# Editing a nanobody against a Nitrospirota Hpt domain

The target is an Hpt domain-containing protein from Nitrospirota, and the sequence used here may be just one domain of it. The nanobody is modelled against a mostly helical site that mixes hydrophobic and charged side chains.

Target sequence: MDKTMVLELPEALSRADGDQDFVLTLAELFLQESQKGAEAIRAALDRQDGAGLAAAAHKLKGSAMELCLPRLFESVKRLEELARRGELGEASSACADVEARLAEAHAALRDLIAGGFPS

Starting nanobody: DVQLVESGGGLVQPGGSLRLSCAASGFTSSIAAMGWFRQAPGKEREFIGAIRWLTGRIYYAVSEKGRFTISRDNSKNTLYLQMNSLRPEDTAVYYCAAAVYRLIRVSERDSYSYWGQGTLVTVSS

Predicted starting complex, target first:
Amino acid sequence: MDKTMVLELPEALSRADGDQDFVLTLAELFLQESQKGAEAIRAALDRQDGAGLAAAAHKLKGSAMELCLPRLFESVKRLEELARRGELGEASSACADVEARLAEAHAALRDLIAGGFPS
Amino acid sequence: DVQLVESGGGLVQPGGSLRLSCAASGFTSSIAAMGWFRQAPGKEREFIGAIRWLTGRIYYAVSEKGRFTISRDNSKNTLYLQMNSLRPEDTAVYYCAAAVYRLIRVSERDSYSYWGQGTLVTVSS
């Protein structure tokens, strides 16, 4: 997978006013916070709690947009829309897609933290 | 309801000082940044400076050269602007703004989702 399709790093850096350390700080926080977000999404789906699912998806969507993670953003946006419409039958495959996109986002962010910014 | 309320504006003589406050309330998510802008009569709204809430790092407009100081009170979600050595050209409506996304260009008006109604500062003899 091309990591630039997972994390739009030039755009993230531009939005941080060129501050690489700020981008890394946000990456570290995302790794910590998104785990609880994924757990909340799965739990709400298991309970068939559409309102809870929509709220948990909305929070993760904001984090994905905030850190320029477009594949995760689109997957979570779709899950949120299904939850708001009460279409929980389709939500199971959408949730699996969110989990997959989150795993690839985590890998890209860990690589960034370990290897630093490309020069 | 999300609100930003500016206070501290008024009439002041040249060379004087004012301290503006902006209290933020009603936010359901964390505030990511807060900033000060101003708009003089007949002019475009102009960036003064901002603080990124996560790090506490303060960013001033390139044109700002030390007469104004931004600070915050995290416990009250309050932003301050200390203005010293005021001049007639500082006469403007001063606006507080807040952003809820952390990764934003702090000098850009469109980065900010919430705005106060403004407080008038008049610097006149």

The site includes the target's hydrophobic F22, L26, L29 and M65, its charged E11, R15 and E66, and its acidic loop residues D17 and D19. Numbering runs sequentially along each chain and follows no antibody scheme.

Every structure here is computed, and every effect comes from comparing predicted interfaces, with nothing measured. Each variant is made from and compared with the working design, the best sequence so far.

## R57->Y

The R57->Y variant is predicted to lose affinity for the target. In the starting design, R57 of CDR2 forms a salt bridge with target D19. Tyrosine has no positive charge to offer that carboxylate, which may explain the loss, although the variant's pose is too uncertain to interpret. R57 stays.

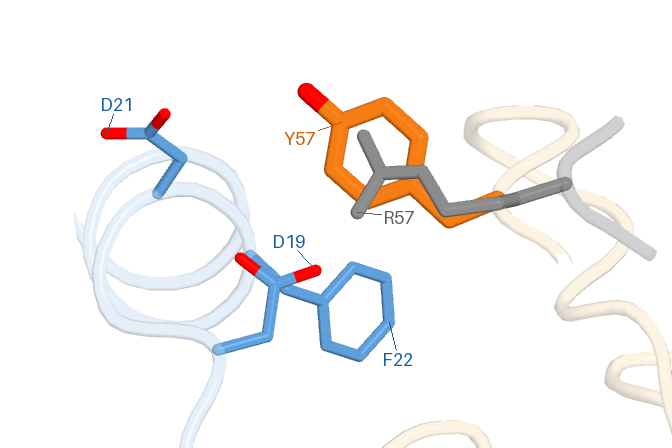
R57->Y, with the old side chain in gray, the new one in orange and target residues D19, D21 and F22 in blue. These views use one predicted model apiece and draw its polar contacts as dashes; the text goes by what most predictions agree on, which may be fewer bonds.

## R52->H

Consider R52->H: relative to the working design, predicted affinity is sharply lowered. R52, also in CDR2, pairs with target D17 and rests against target F22. Histidine is shorter and mostly uncharged, so it probably cannot fill both roles. No reliable pose emerges, and the edit is dropped.

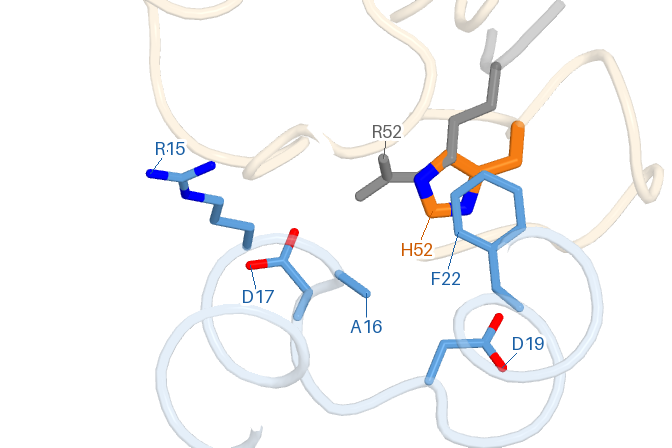
R52->H beside target residues R15, A16, D17, D19 and F22.

## R52->G

Modelling suggests that, upon R52->G, the binder loses much of its affinity. Glycine removes the side chain that meets target D17 and F22, and may also loosen the loop. The complex is again uncertain, so R52 remains.

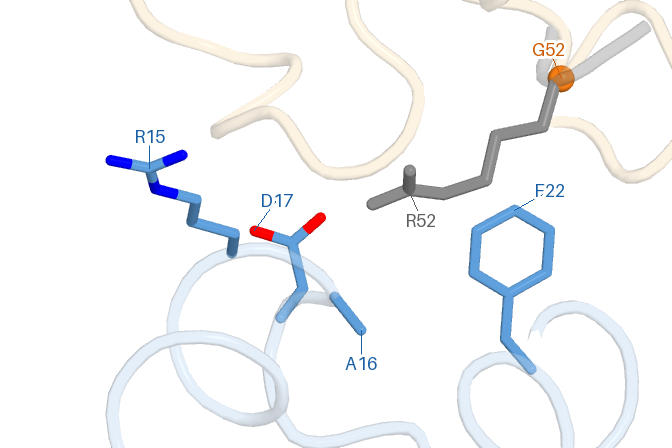
R52->G laid onto the earlier design's pose, with target R15, A16, D17 and F22.

## I104->V

The expectation is that I104->V strengthens binding. This CDR3 residue only grazes target R15 and D17, both before and after it is trimmed by a methyl group. Elsewhere, binder R102 loses its salt bridge to target E33. The contacts do not explain the gain, but V104 enters the working design.

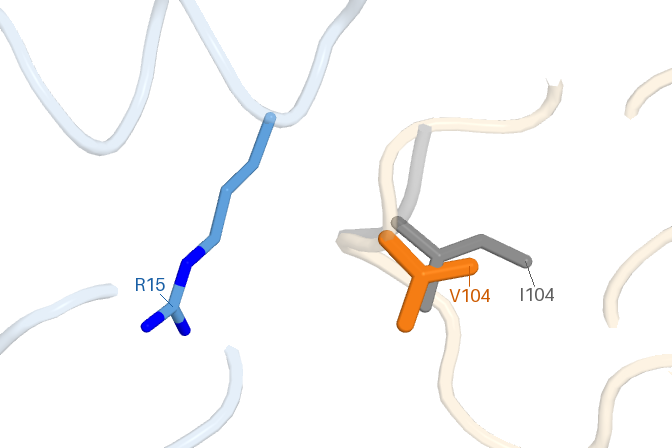
I104->V next to target R15.

## L54->N

The predicted effect of L54->N on affinity is strongly detrimental. L54 in CDR2 lies against target F22 and L29, whereas the asparagine variant cannot be placed with confidence. The two side chains are similar in size, so the likely problem is polarity: an amide needs hydrogen-bond partners that these hydrophobic residues do not supply. L54 is kept.

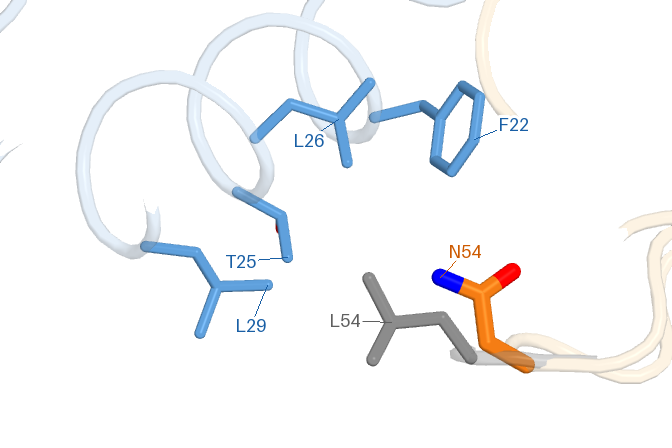
L54->N with target F22, T25, L26 and L29.

## S113->D

Once S113->D is in the sequence, affinity is expected to be about the same. Neither serine nor aspartate makes a lasting contact with the target from this CDR3 position, so the added charge appears to have no partner. The edit is not carried forward.

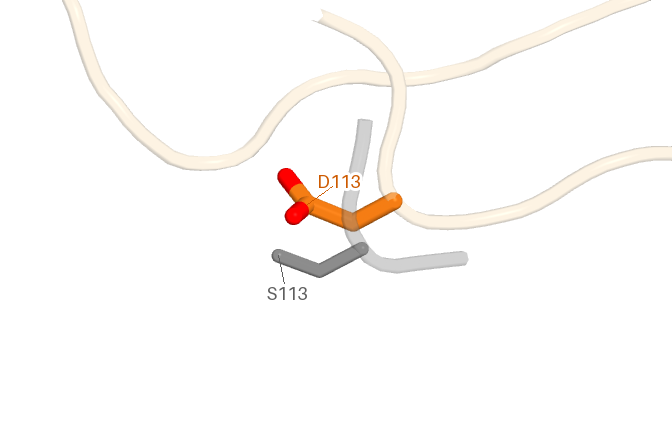
S113->D, with no target residue close enough to be drawn.

## V106->I

The V106->I variant is predicted to keep roughly the affinity of the working design. Both residues hydrogen-bond to target D17 through the CDR3 backbone, an interaction that need not depend on an extra methyl group. Binder L54 loses its contact with target L29, at no evident net cost. V106 stays.

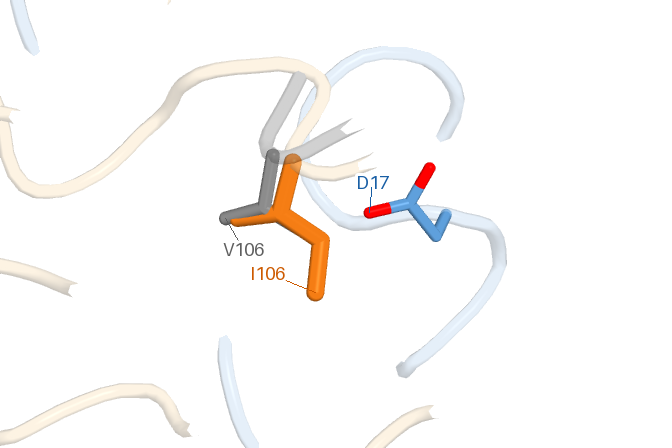
V106->I beside target D17.

## R102->E

Consider R102->E: computed affinity is lowered relative to the working design. Like arginine, glutamate at this CDR3 position leans on target L26 and E66 and makes a backbone hydrogen bond to E66. The contact between binder L54 and target L29 disappears, but that was tolerated with V106->I. A likelier cause is the negative charge placed beside the acidic E66. The working design keeps R102.

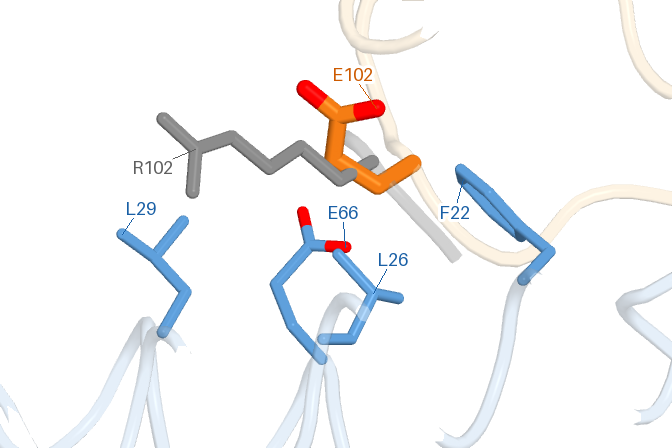
R102->E among target F22, L26, L29 and E66.

## R52->F and S107->R

Modelling suggests that, with R52->F and S107->R together, affinity falls steeply. In the working design, R52 bridges to target D17, hydrogen-bonds to the backbone of target R15 and lies against target A16 and F22. S107 in CDR3 just brushes D17.

The variant has no dependable pose. Phenylalanine cannot make arginine's polar contacts, which fits the earlier losses at position 52, but this pair does not separate the two edits. Neither is adopted.

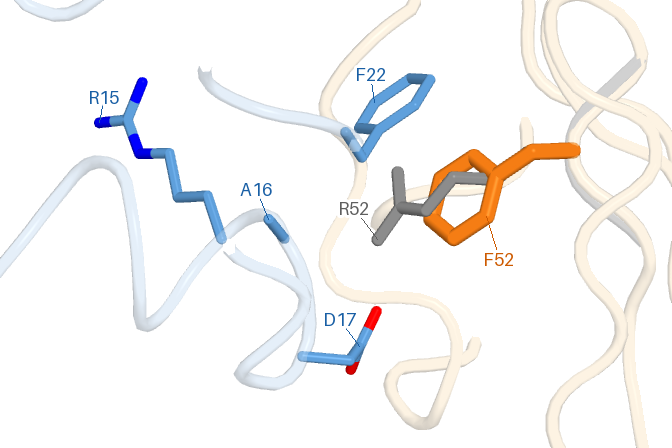
R52->F laid onto the earlier design's pose, with target R15, A16, D17 and F22.

## T55->S

The prediction is that T55->S greatly weakens binding. T55 in CDR2 sits against target F22, and with serine the binder finds no convincing placement. Serine keeps the hydroxyl but lacks the methyl group, which suggests that this small group helps cover the aromatic ring or shape the loop. T55 is retained.

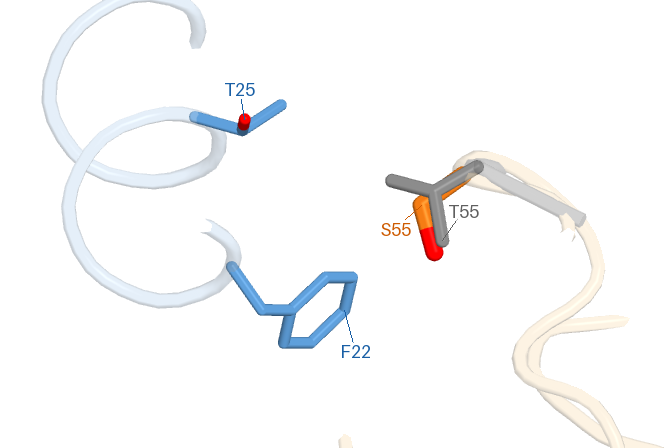
T55->S laid onto the earlier design's pose, with target F22 and T25.

## Y101->F and S107->R

The expected effect of Y101->F with S107->R on affinity is beneficial. Y101 in CDR3 contacts target M65 and E66, and phenylalanine, lacking the hydroxyl, also reaches target G62. Position 107 goes from a glancing touch to a salt bridge with target D17.

Other contacts shift too. Binder R102 regains its bridge to target E33, binder R52 gives up target A16 and its bridge to D17, and binder L54 leaves target F22. Closer ring packing and the new charge pair could each help, so neither edit gets sole credit. Both join the working design.

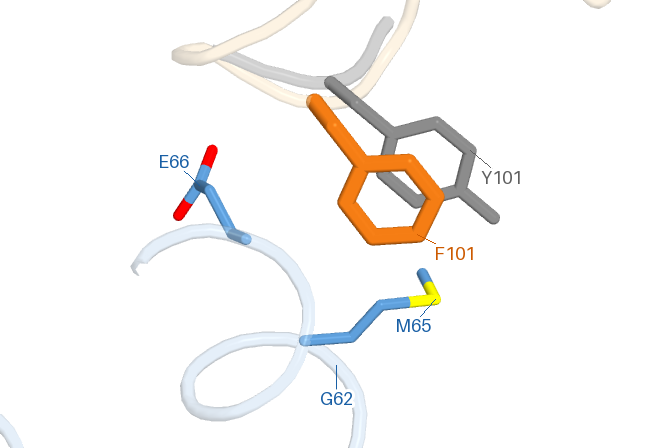
Y101->F with target G62, M65 and E66.

## A33->S

Once A33->S is in the binder, predicted affinity is essentially unchanged. This CDR1 position has no persistent contact with the target, with or without the added hydroxyl. The working design keeps A33.

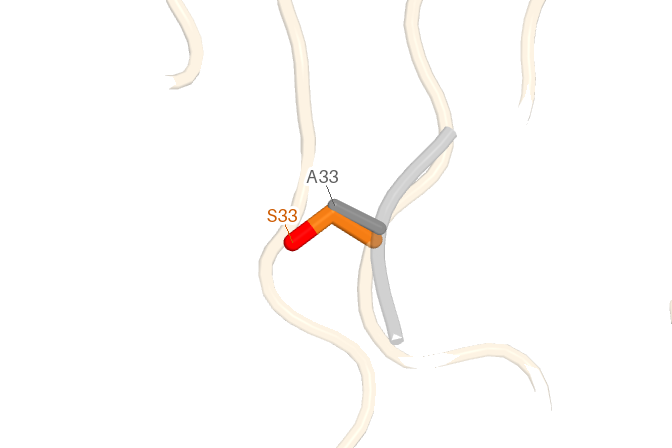
A33->S, with no target residue near enough to show.

## L103->W and R105->E

The variant with L103->W and R105->E is predicted to lose a great deal of affinity. In CDR3, L103 nestles among target A12, R15, A16, F22, L26, E66 and L67. Binder R105 forms a salt bridge with target E11, hydrogen-bonds to target S14 and lies along target R15 despite their like charges.

No trustworthy pose remains after the edits. Tryptophan may be too bulky for the pocket and glutamate may repel E11, and either could account for the result. Both are set aside.

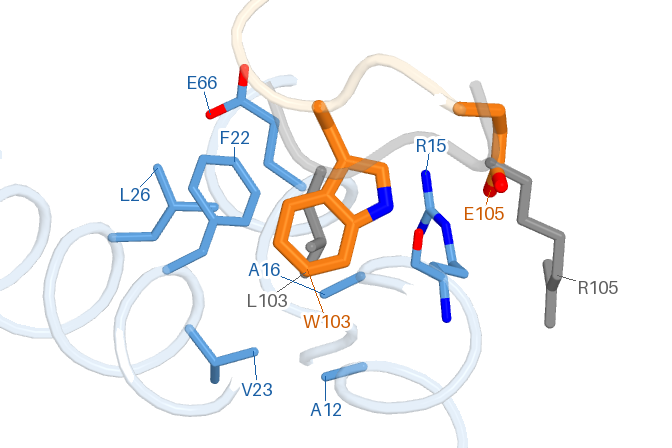
L103->W and R105->E, with target residues including A12, R15, F22, L26 and E66.

## R52->F and Y59->S

Consider R52->F with Y59->S: modelled affinity is far below that of the working design. Beforehand, R52 engages the target's R15 backbone and F22, while Y59 in CDR2 skims target D17 and D19. The variant docks differently, with F52 against target T25 and S59 hydrogen-bonded to target D21. These new contacts apparently do not make up for the original arrangement. The edits cannot be judged separately, and neither is kept.

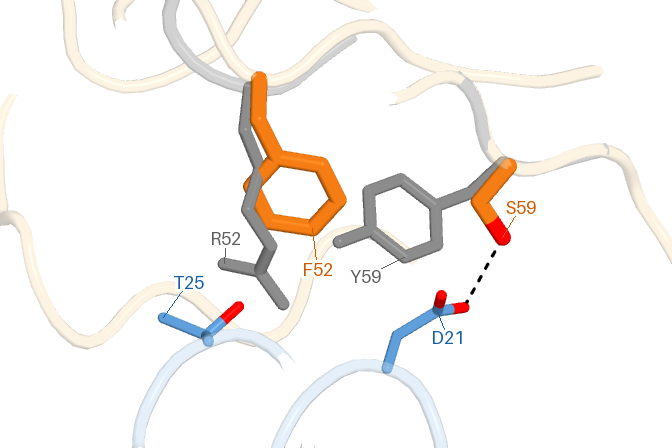
R52->F and Y59->S, with the old binder laid onto the new pose beside target D21 and T25.

## R102->V

Modelling suggests that, upon R102->V, the binder suffers a large loss of affinity. R102 contacts target L26 and E66, makes a backbone hydrogen bond to E66 and bridges to target E33. Valine touches only target F22 and L26, and binder F101 loses target M65.

Binder R52 recovers target A16 and its D17 bridge, and binder R57 settles against target D19. These gains seem unable to replace arginine's reach and charge, so R102 stays.

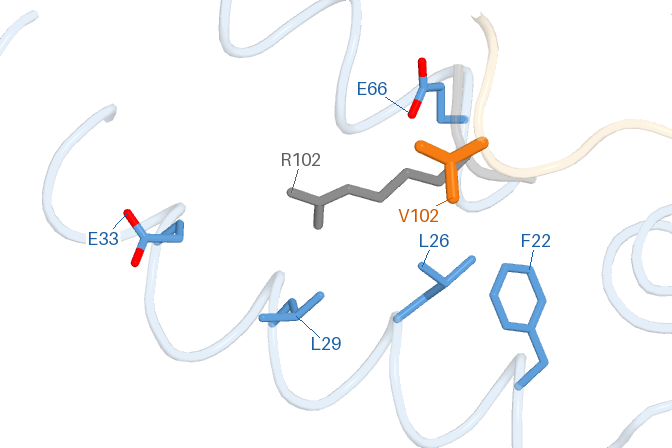
R102->V with target F22, L26, L29, E33 and E66.

## A99->P

A99->P is expected to strengthen binding. Neither residue makes steady contact with the target from this position near the start of CDR3, so contacts offer no explanation. Proline restricts the backbone and might hold the loop in a shape suited to the site. P99 joins the working design.

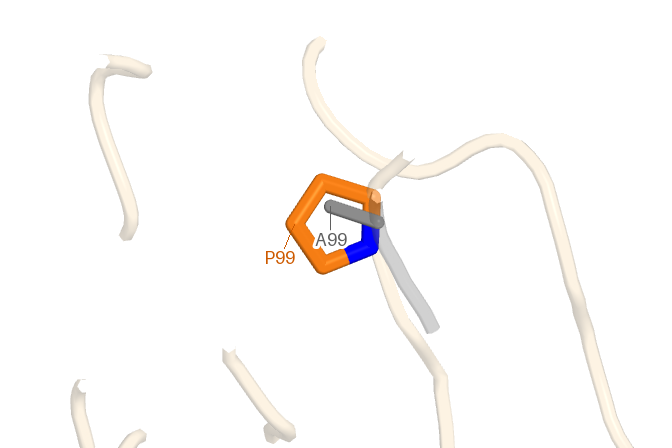
A99->P, with no target residue within drawing distance.

## R102->V with P99 in place

The computed effect of R102->V on affinity is strongly detrimental in this background too. Here R102 lies against target L26 and E66, with both a salt bridge and a backbone hydrogen bond to E66. Valine keeps the hydrogen bond and contacts target F22 and L26, but gives up the bridge and the packing against E66.

Binder R52 and R57 make the same gains as before, while binder F101 loses target G62. Because the backbone bond survives, the loss probably traces to the side chain. The edit is dropped.

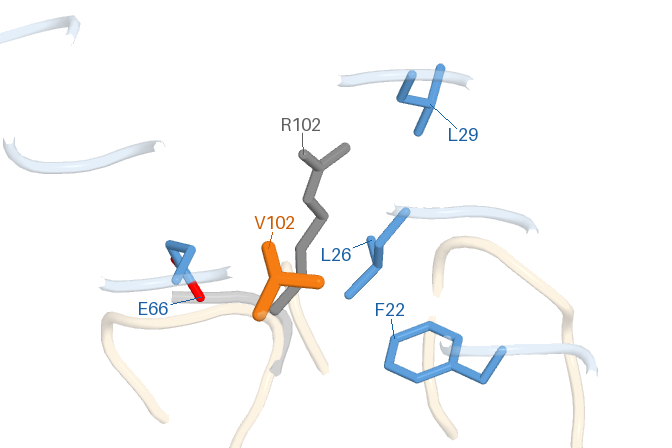
R102->V with target F22, L26, L29 and E66.

## The final design

The best design overall carries A99->P, Y101->F, I104->V and S107->R, all in CDR3. It is predicted to bind far better than the start, and its interface is modelled with confidence.

Final sequence: DVQLVESGGGLVQPGGSLRLSCAASGFTSSIAAMGWFRQAPGKEREFIGAIRWLTGRIYYAVSEKGRFTISRDNSKNTLYLQMNSLRPEDTAVYYCAAPVFRLVRVRERDSYSYWGQGTLVTVSS

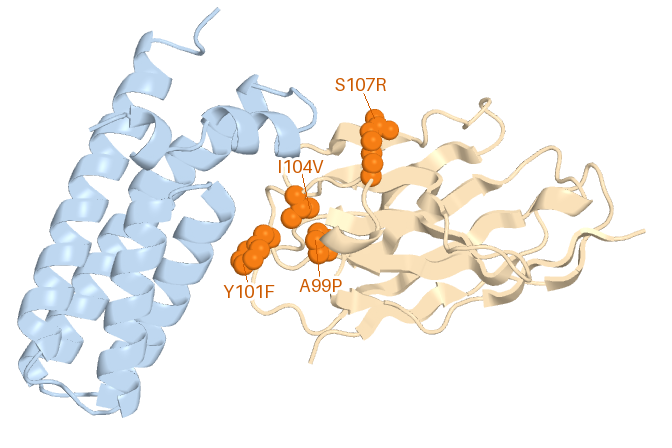
The whole final complex, with the target in pale blue, the binder in pale orange and side chains that differ from the start as orange spheres.

## What this target wants from a binder

The predictions favor hydrophobic contacts surrounded by arginines. Binder L103 fills the pocket lined by target F22, L26 and L67, binder L54 and T55 cover target L29 and F22, and binder F101 lies over target G62, M65 and E66. Binder R57, R102, R105 and R107 pair with target D19, E66, E11 and D17, respectively. Position 52 also favors arginine, which can rest on target F22 while hydrogen-bonding to the target's R15 backbone. Away from the main contacts, proline at 99 and valine at 104 are preferred, for less certain reasons.

The predictions argue against replacing binder R52, R57 or R102, making L54 polar, trimming T55, or combining a bulky residue at 103 with an acid at 105. The modest edits tried at binder positions 33, 106 and 113 are expected to make little difference.